Biochemist: What surface does this nanobody cover on its target, a Bacteroides glycosyltransferase?

The target sequence: NKFSNVYPTIIFIGRLEPKKQLHNILTAIYLLKKRQVNLNCVFIGNGSDKELLMKKAQELKIDKQVWFYGACYDEKQIAQLIFNADLCLSPGNVGLTSIHALSFGTPVITHNNFSHQMPEFEAIIKGVNGDFFKENDIEDMVTTTKNWFQNHPDKNAELIAHCYKIIDSKYNPYYQISIIKQALKQC

The starting nanobody: QVQLVESGGGLVQAGGSLRLSCAASRSSFIFNYMGWYRQAPGKQRELVADITKRGKTNYADSVKGRFTIARDNAKNTAYLQMNSLKPEDTAVYYCNAIDLQGIITDLWGQGTQVTVSS

A model of the two together, with the target as the first chain:
């Protein structure tokens, strides 16, 4: 564990690119800290925004609450990092990250502009295994994140089970592979 | 060069009311957050209430139901209506305003004393 504190931890996994709007995660941590809600964050990945994000964390004086892990290609390590996190937060479009996070028991919060989202957002069930905020609305993102942790102060077994349930029933990789194979055979 | 100017503090008997105002001088932009913190002698500065530019409010548990925060974006001013005041509310109240465009700007007023006598 990188952090010397016991704060809940937010995770983001993916390329650290401007379209992911990851600076908003840092802004949210800063604003929540002023409201006496302390959060850590782990960024797993690399990208053009990495240095800018590191600089912003230092400027906001939250750098001790933020871990830039770097890219990780070891699925066991990724699973461990996701499982040990309390929430996956994706300010931009979430894509397959939602399936990945839920598969390892971690709820997901992302924006609610569904016409911009890839279909995987449908795995997120508001109030059960995640939540949604208004796209490009940092104030709503902060409120939604605060409310999530108020209602789920720890990641207990019931919450973890809710995350697994949608994956086991609708996003099972063996089931999805079999559907693709059947479609290709019928062509 | 934007300054926050608090007003409306003073001495009041327990059970009374005060209304604090915070105006942003020499500014035409609208802050993402405006709010109030307080600090009693020997204690840490604590959040009392804040309000977003769209009117979403947040309150400390110790003041819920007694204090109401509001803002007037045209005047770039926030108001804290403090009802049913208790001696425990005695503190210096500081206005805070946050602009999130570009580099985050986090401004503080100089404070106004609120004293609640029994």
């Amino acid at each position: 564990n990188k952090f010397s504190n016991v704060y809940p931890t937010i995770i983001f996994i993916g390329r650290l690119e401007p379209k992911k709007q990851l600076h908003n995660i840092l802004t949210a941590i800063y604003l929540l800290k002023k409201r006496q809600v302390n959060l850590n964050c782990v960024f797993i990945g690399n990208g053009s925004d990495k240095e800018l994000l590191m600089k912003k964390a230092q400027e906001l004086k939250i750098d001790k609450q933020v871990w830039f892990y770097g890219a990780c290609y070891d699925e066991k390590q990724i699973a461990q990092l996701i499982f040990n996190a309390d929430l996956c937060l994706s300010p931009g479009n979430v894509g397959l990250t939602s399936i990945h996070a839920l598969s390892f028991g971690t709820p997901v919060i992302t924006h609610n502009n569904f016409s911009h989202q890839m279909p995987e957002f449908e795995a997120i069930i508001k109030g059960v295994n995640g939540d949604f905020f208004k796209e490009n609305d940092i104030e709503d993102m902060v409120t939604t994140t605060k409310n999530w942790f108020q209602n789920h102060p720890d990641k207990n077994a019931e919450l973890i089970a809710h995350c697994y349930k949608i994956i086991d029933s609708k996003y099972n990789p063996y089931y999805q592979i079999s559907i693709i194979k059947q479609a290709l055979k019928q062509c | 060069q934007v300054q926050l100017v608090e007003s409306g503090g003073g001495l009041v008997q327990a059970g009374g009311s005060l209304r604090l105002s915070c105006a942003a001088s020499r500014s035409s932009f609208i802050f993402n957050y405006m709010g109030w913190y307080r600090q009693a002698p020997g204690k840490q500065r604590e959040l009392v209430a804040d309000i977003t530019k769209r009117g979403k409010t947040n309150y400390a548990d110790s003041v819920k139901g007694r204090f109401t925060i509001a803002r007037d974006n045209a005047k770039n001013t926030a108001y804290l209506q403090m009802n049913s005041l208790k001696p425990e509310d005695t503190a210096v109240y500081y206005c805070n305003a946050i602009d999130l465009q570009g580099i985050i700007t986090d401004l503080w007023g100089q404070g106004t004393q609120v004293t609640v006598s029994s």

Structural biologist: A mostly helical patch, where the target's Tyr30, Leu31, Leu60 and Ile138 lie among charged residues such as Lys34, Arg35 and Glu139. Numbering runs sequentially along each chain, without an antibody scheme. None of these binders has been made or assayed, so every structure and outcome is a prediction.

Biochemist: What does Y33Q/D106N do, in CDR1 and CDR3?

Structural biologist: It scores far below the starting design. Binder Tyr33 originally rests against target Leu31, Arg35 and Glu139, while binder Asp106 hydrogen-bonds to target Tyr30 and forms a salt bridge with Lys34. Losing the ring or the charge could matter, but the variant cannot be placed reliably, so its contacts are unknown.

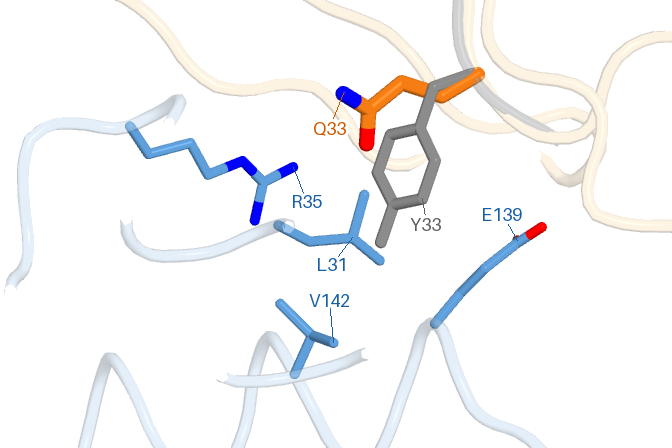
Y33Q overlaid on the earlier pose, with the old side chain gray, the new one orange, and target Leu31, Arg35, Glu139 and Val142 blue. Each close-up shows one of several predicted models, with close polar atoms joined by dashes; only those that persist from model to model count as bonds in the text.

Biochemist: And N96I/L100F, both in CDR3?

Structural biologist: That is a poorer predicted binder than the start. Binder Asn96 only grazes target Lys34, whereas binder Leu100 nestles against target Thr27, Leu31 and Ile138. Phenylalanine may fit there less well, though the variant has no dependable pose to show it.

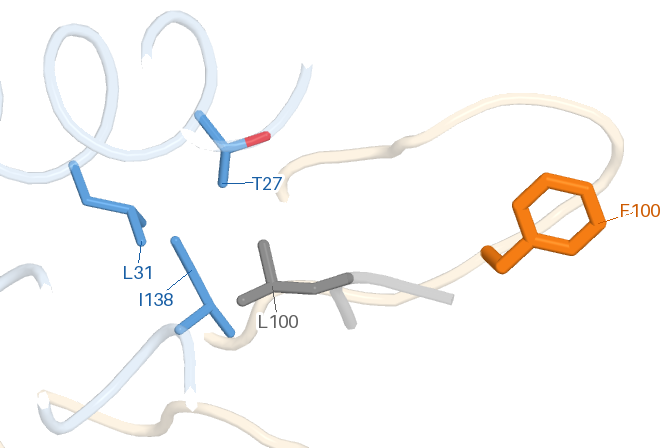
L100F overlaid on the earlier pose, beside target Thr27, Leu31 and Ile138.

Biochemist: What about N32Y/K53Y/L100N, one substitution in each CDR?

Structural biologist: The calculation strongly disfavors it. In the start, target Glu139 accepts a hydrogen bond from binder Asn32 and brushes binder Lys53. Tyrosines might crowd that spot, and asparagine puts a polar group where binder Leu100 offers hydrophobic packing. The new arrangement is uncertain.

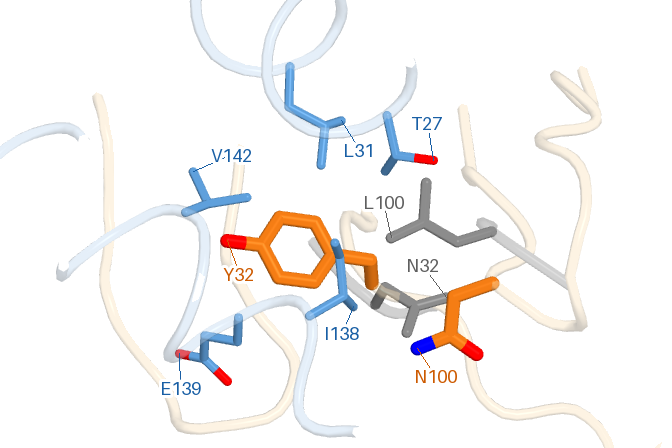
N32Y and L100N with target Thr27, Leu31, Ile138 and Glu139.

Biochemist: How does Y33S/I98V fare?

Structural biologist: Far below the start. Serine removes the binder's Tyr33 ring, and valine shortens Ile98 in CDR3, which lies against target Leu31 and Lys34. Lost packing is plausible, but no trustworthy pose emerges.

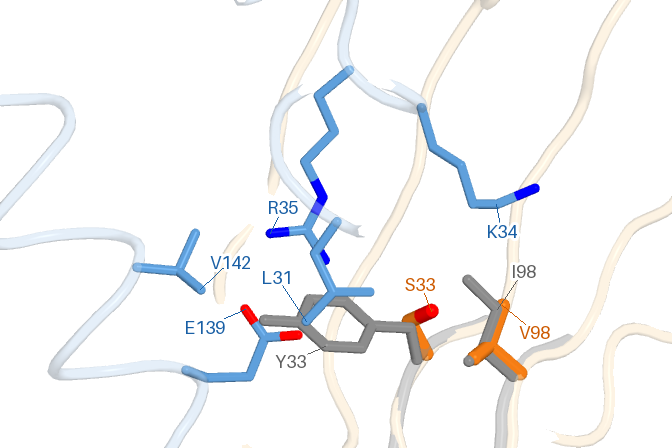
Y33S/I98V with target Leu31, Lys34, Arg35 and Glu139.

Biochemist: And R54K/I98V?

Structural biologist: It scores far above the start and becomes the current lead. Binder Arg54, in CDR2, pairs with target Asp137 but also sits near the positive target Lys134; its lysine replacement makes no persistent contact here. Binder Val98 just brushes target Lys34, which gains a hydrogen bond from binder Asn96. Less repulsion or more room around that target lysine could explain the gain, but neither substitution is isolated.

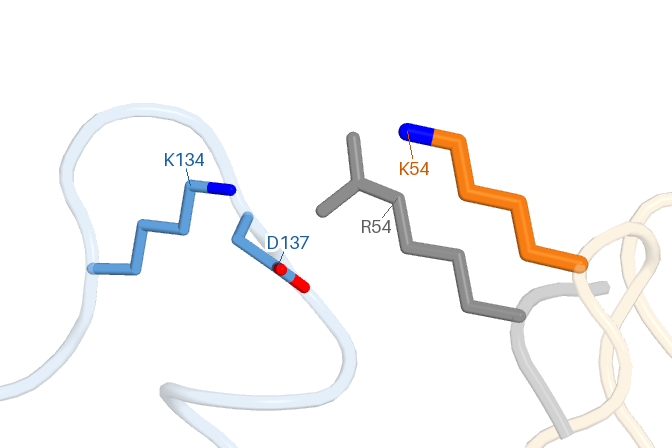
R54K with target Lys134 and Asp137.

Biochemist: On that background, what does N96R/I104F do?

Structural biologist: It is predicted to be very harmful. Arginine replaces the binder's hydrogen-bonding Asn96 with a positive charge that may repel target Lys34. Phenylalanine enlarges binder Ile104, a CDR3 residue lying against target Tyr30 and Leu60. Without a reliable pose, the cause stays open.

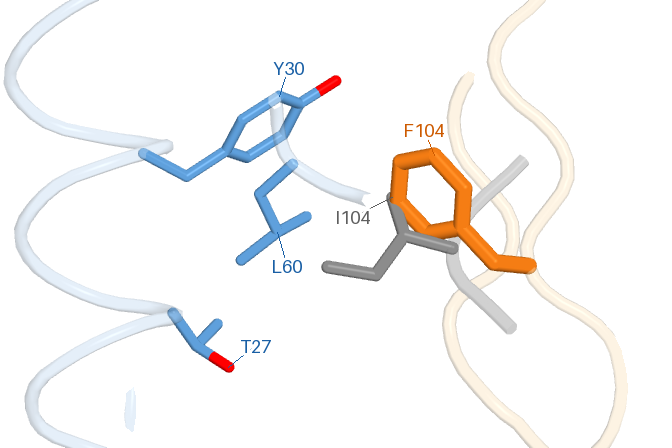
I104F overlaid on the earlier pose, beside target Thr27, Tyr30 and Leu60.

Biochemist: What about N58P/D106E?

Structural biologist: It is a much poorer predicted binder than the current lead. Binder Asn58, in CDR2, leans on target Arg35 and hydrogen-bonds to target Lys146, a bond proline's side chain cannot make. Glutamate keeps the charge of binder Asp106 but may overreach its partners. The variant's own placement is unresolved.

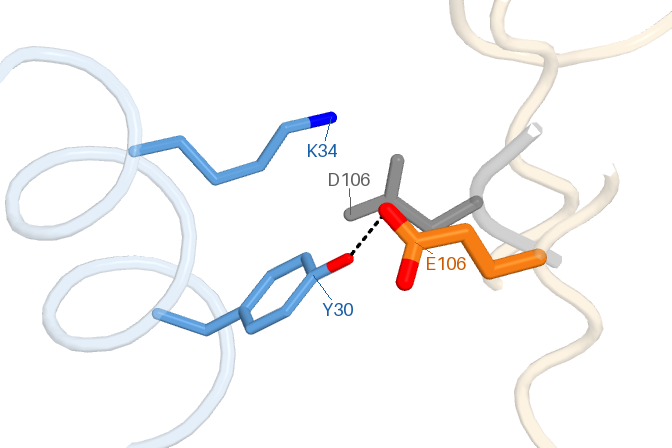
D106E with target Tyr30 and Lys34.

Biochemist: And D50F/L100Y?

Structural biologist: The calculation heavily disfavors it. Phenylalanine cannot keep the salt bridge from binder Asp50, in CDR2, to target Arg35. Tyrosine adds bulk where binder Leu100 meets target Thr27 and Leu31. Either might explain why no convincing pose appears.

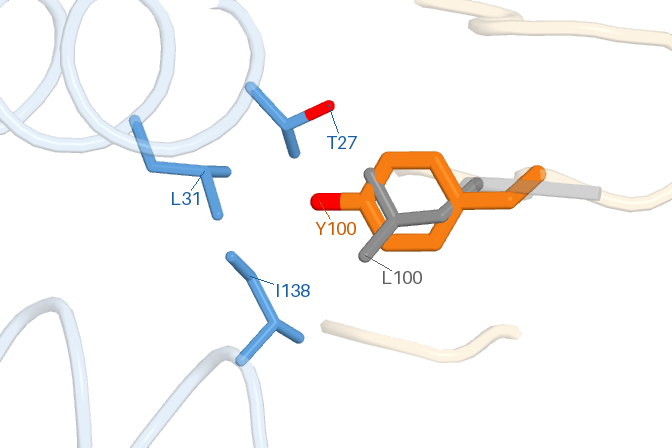
L100Y overlaid on the earlier pose, beside target Thr27, Leu31 and Ile138.

Biochemist: How about K53S/K56V, both in CDR2?

Structural biologist: The pair is predicted to be helpful and joins the current lead. Binder Lys53 has no lasting contact, whereas serine there makes hydrogen bonds to target Glu139, including through backbone. Binder Lys56 skims target Glu139, Asp140 and Thr143; valine skims only the threonine. A small hydroxyl side chain may suit the glutamate better than a flexible lysine, although valine could also contribute.

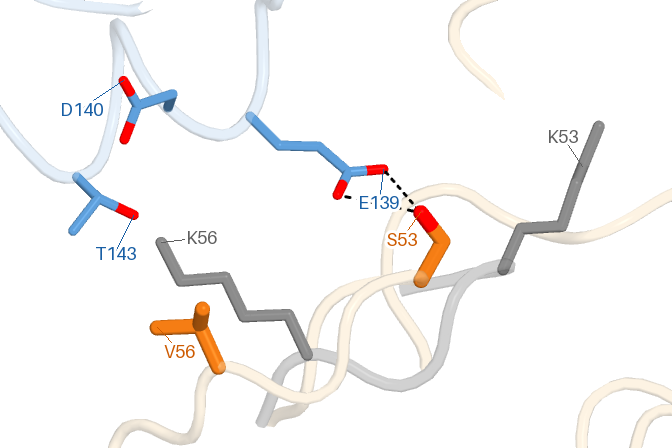
K53S/K56V with target Glu139, Asp140 and Thr143.

Biochemist: What happens with V56G/L100F/I104L?

Structural biologist: It scores far below the current lead. Binder Gly56 loses the light touch on target Thr143, and binder Leu104 trades target Thr27 for Tyr30 while keeping Leu60. Binder Phe100 retains leucine's partners and also reaches target Glu139, but that glutamate loses its packing with binder Tyr33 and its backbone hydrogen bond with binder Ser53. The added contact may displace more useful ones.

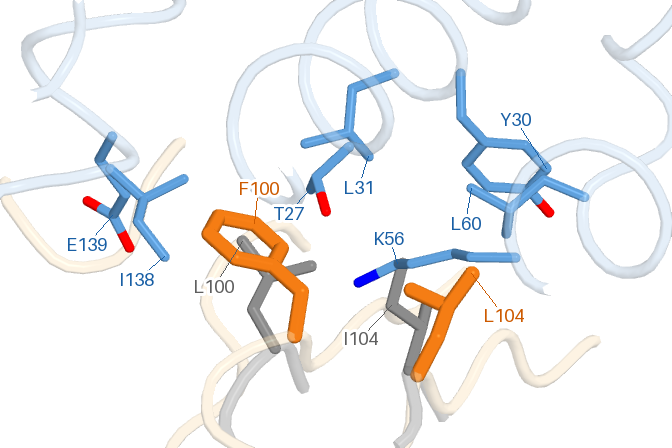
L100F and I104L with target Thr27, Tyr30, Leu31, Leu60, Ile138 and Glu139.

Biochemist: And S53H/L100Y/D106E?

Structural biologist: This is a far poorer predicted binder. Binder His53 lacks serine's bonds to target Glu139, and binder Asn32 and Tyr33 let go of that glutamate too. Binder Tyr100 gives up target Ile138 and gains a backbone hydrogen bond with target Lys56. Binder Glu106 keeps the salt bridge to target Lys34 but loses Tyr30. Fresh packing appears elsewhere, suggesting a shifted interface that fails to compensate.

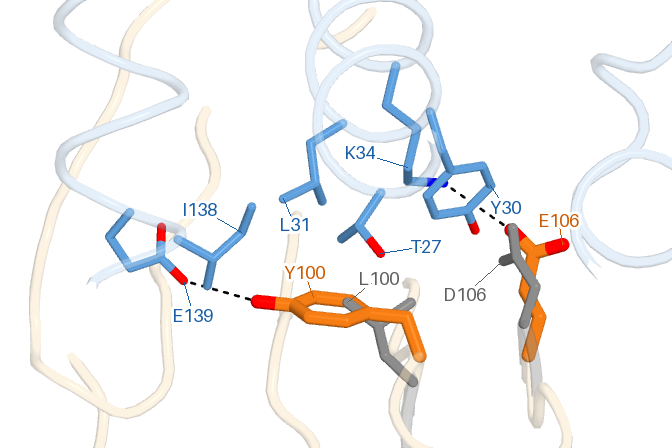
L100Y and D106E with target Thr27, Tyr30, Leu31, Lys34 and Ile138, the old binder overlaid on the new pose.

Biochemist: What does Y33T/V98G do?

Structural biologist: It is predicted to be severely harmful. Threonine probably cannot span target Leu31, Arg35 and Glu139 as binder Tyr33 does. Glycine removes the side chain of binder Val98, which lightly touches target Leu31 and Lys34, and may loosen CDR3. The modelled complex is too uncertain to say more.

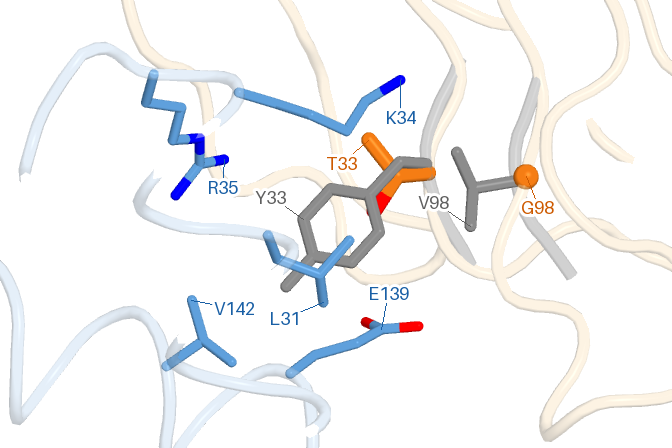
Y33T/V98G overlaid on the earlier pose, beside target Leu31, Lys34, Arg35 and Glu139.

Biochemist: And Y33N/N58D/N96F?

Structural biologist: It falls far below the current lead, with no well-defined pose. The binder loses its Tyr33 ring, and Phe96 cannot reproduce asparagine's hydrogen bond to target Lys34. Binder Asp58 could in principle still pair with target Lys146, but its own effect is hidden.

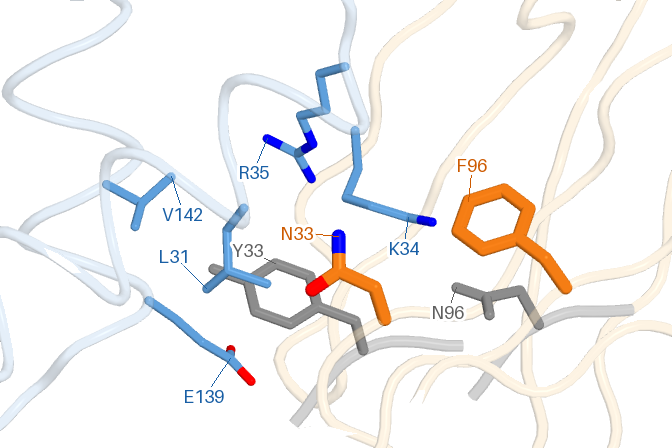
Y33N and N96F with target Leu31, Lys34, Arg35 and Glu139.

Biochemist: What about F29S/D99L/I103E, in CDR1 and CDR3?

Structural biologist: The calculation favors it, and it becomes the current lead. None of the original residues contacts the target consistently, nor do binder Ser29 and Leu99. Binder Glu103 even approaches the like-charged target Glu59. The contacts do not explain this gain.

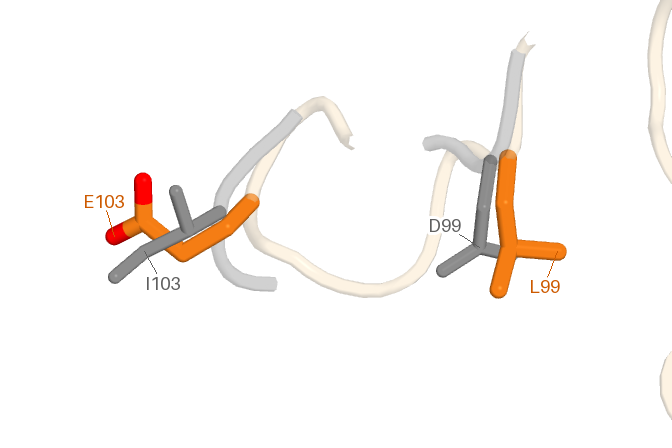
D99L and I103E, with no target residue near enough to draw.

Biochemist: How does Y33F/S53G/D106H compare?

Structural biologist: It scores far below the current lead. Binder Phe33 keeps target Leu31 and Arg35 but loses Glu139, which binder Gly53 only grazes. Binder His106 still hydrogen-bonds to target Tyr30 but lacks the salt bridge to target Lys34, which also loses its bonds with binder Tyr37 and Asn96. The missing hydroxyls and charge apparently weaken both polar anchors.

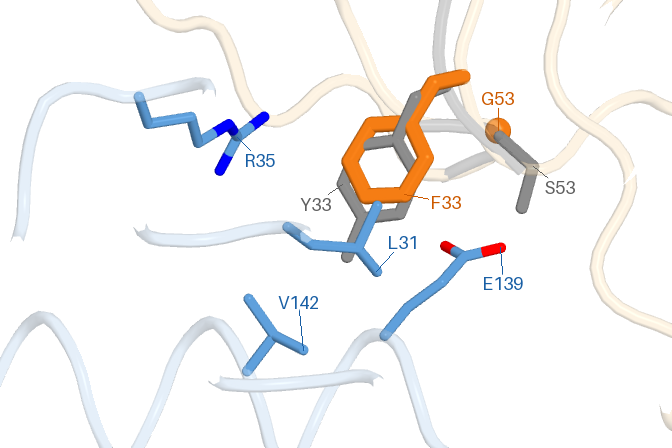
Y33F and S53G with target Leu31, Arg35, Glu139 and Val142.

Biochemist: And T52L/V56L/I104N?

Structural biologist: It is strongly disfavored by the calculation. The binder's CDR2 contacts grow from slight touches: Leu52 meets target Arg35 and Glu139, while Leu56 rests on target Thr143 and makes a backbone hydrogen bond with Arg35. Yet binder Asn32 loses target Glu139, and binder Tyr33 loses target Arg35. Binder Asn104 keeps target Leu60 but sheds Thr27 and Tyr30. The gains seem not to repay those losses.

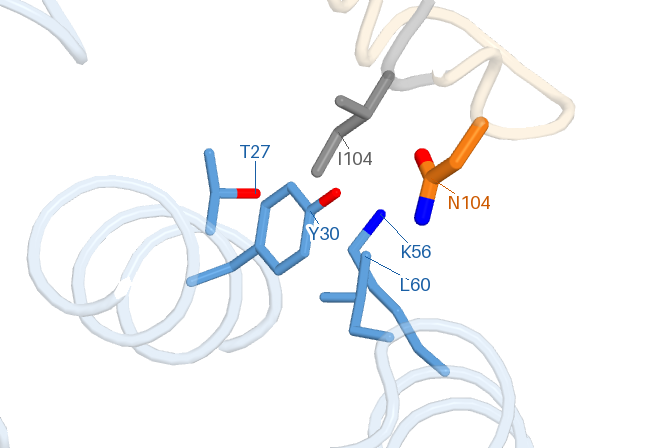
I104N with target Thr27, Tyr30, Lys56 and Leu60.

Biochemist: Which design is best overall?

Structural biologist: The one carrying F29S/K53S/R54K/K56V/I98V/D99L/I103E, a far better predicted binder than the start, with a confidently modelled interface.

Its sequence: QVQLVESGGGLVQAGGSLRLSCAASRSSSIFNYMGWYRQAPGKQRELVADITSKGVTNYADSVKGRFTIARDNAKNTAYLQMNSLKPEDTAVYYCNAVLLQGEITDLWGQGTQVTVSS

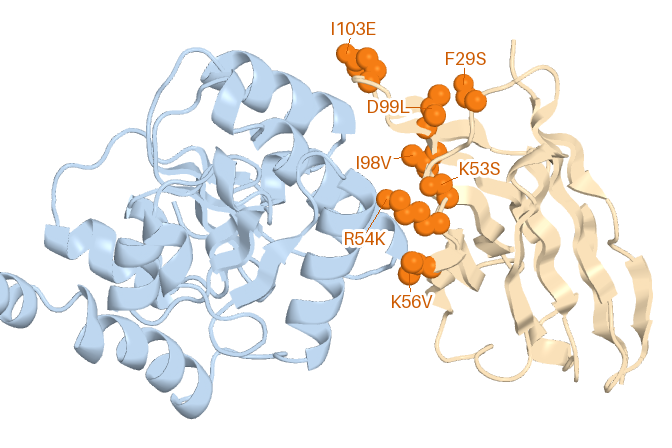
The final complex, with the target pale blue, the binder pale orange, and side chains that differ from the start as orange spheres.

Biochemist: So what does this target want from a binder?

Structural biologist: The predictions favor well-fitted polar partners for its charges. Target Lys34 takes binder Asp106, Asn96 and framework Tyr37; target Arg35 takes binder Asp50, with packing from framework Leu47; and target Glu139 takes the binder's small hydrogen-bonding Asn32 and Ser53. Binder Asn58 bonds to target Lys146, and in the final model binder Lys54 pairs with target Asp137.

For packing, they favor binder Tyr33 across target Leu31, Arg35 and Glu139, with the binder's aliphatic Leu100 and Ile104 covering target Thr27, Tyr30, Leu60 and Ile138. Because the substitutions come in groups, rules for single positions are inferences. Still, the predictions argue against replacing the binder's Tyr33, Asp50, Asn96 or Asp106, putting aromatic or polar side chains at its positions 100 and 104, or adding bulk at the expense of the hydrogen bonds to target Glu139.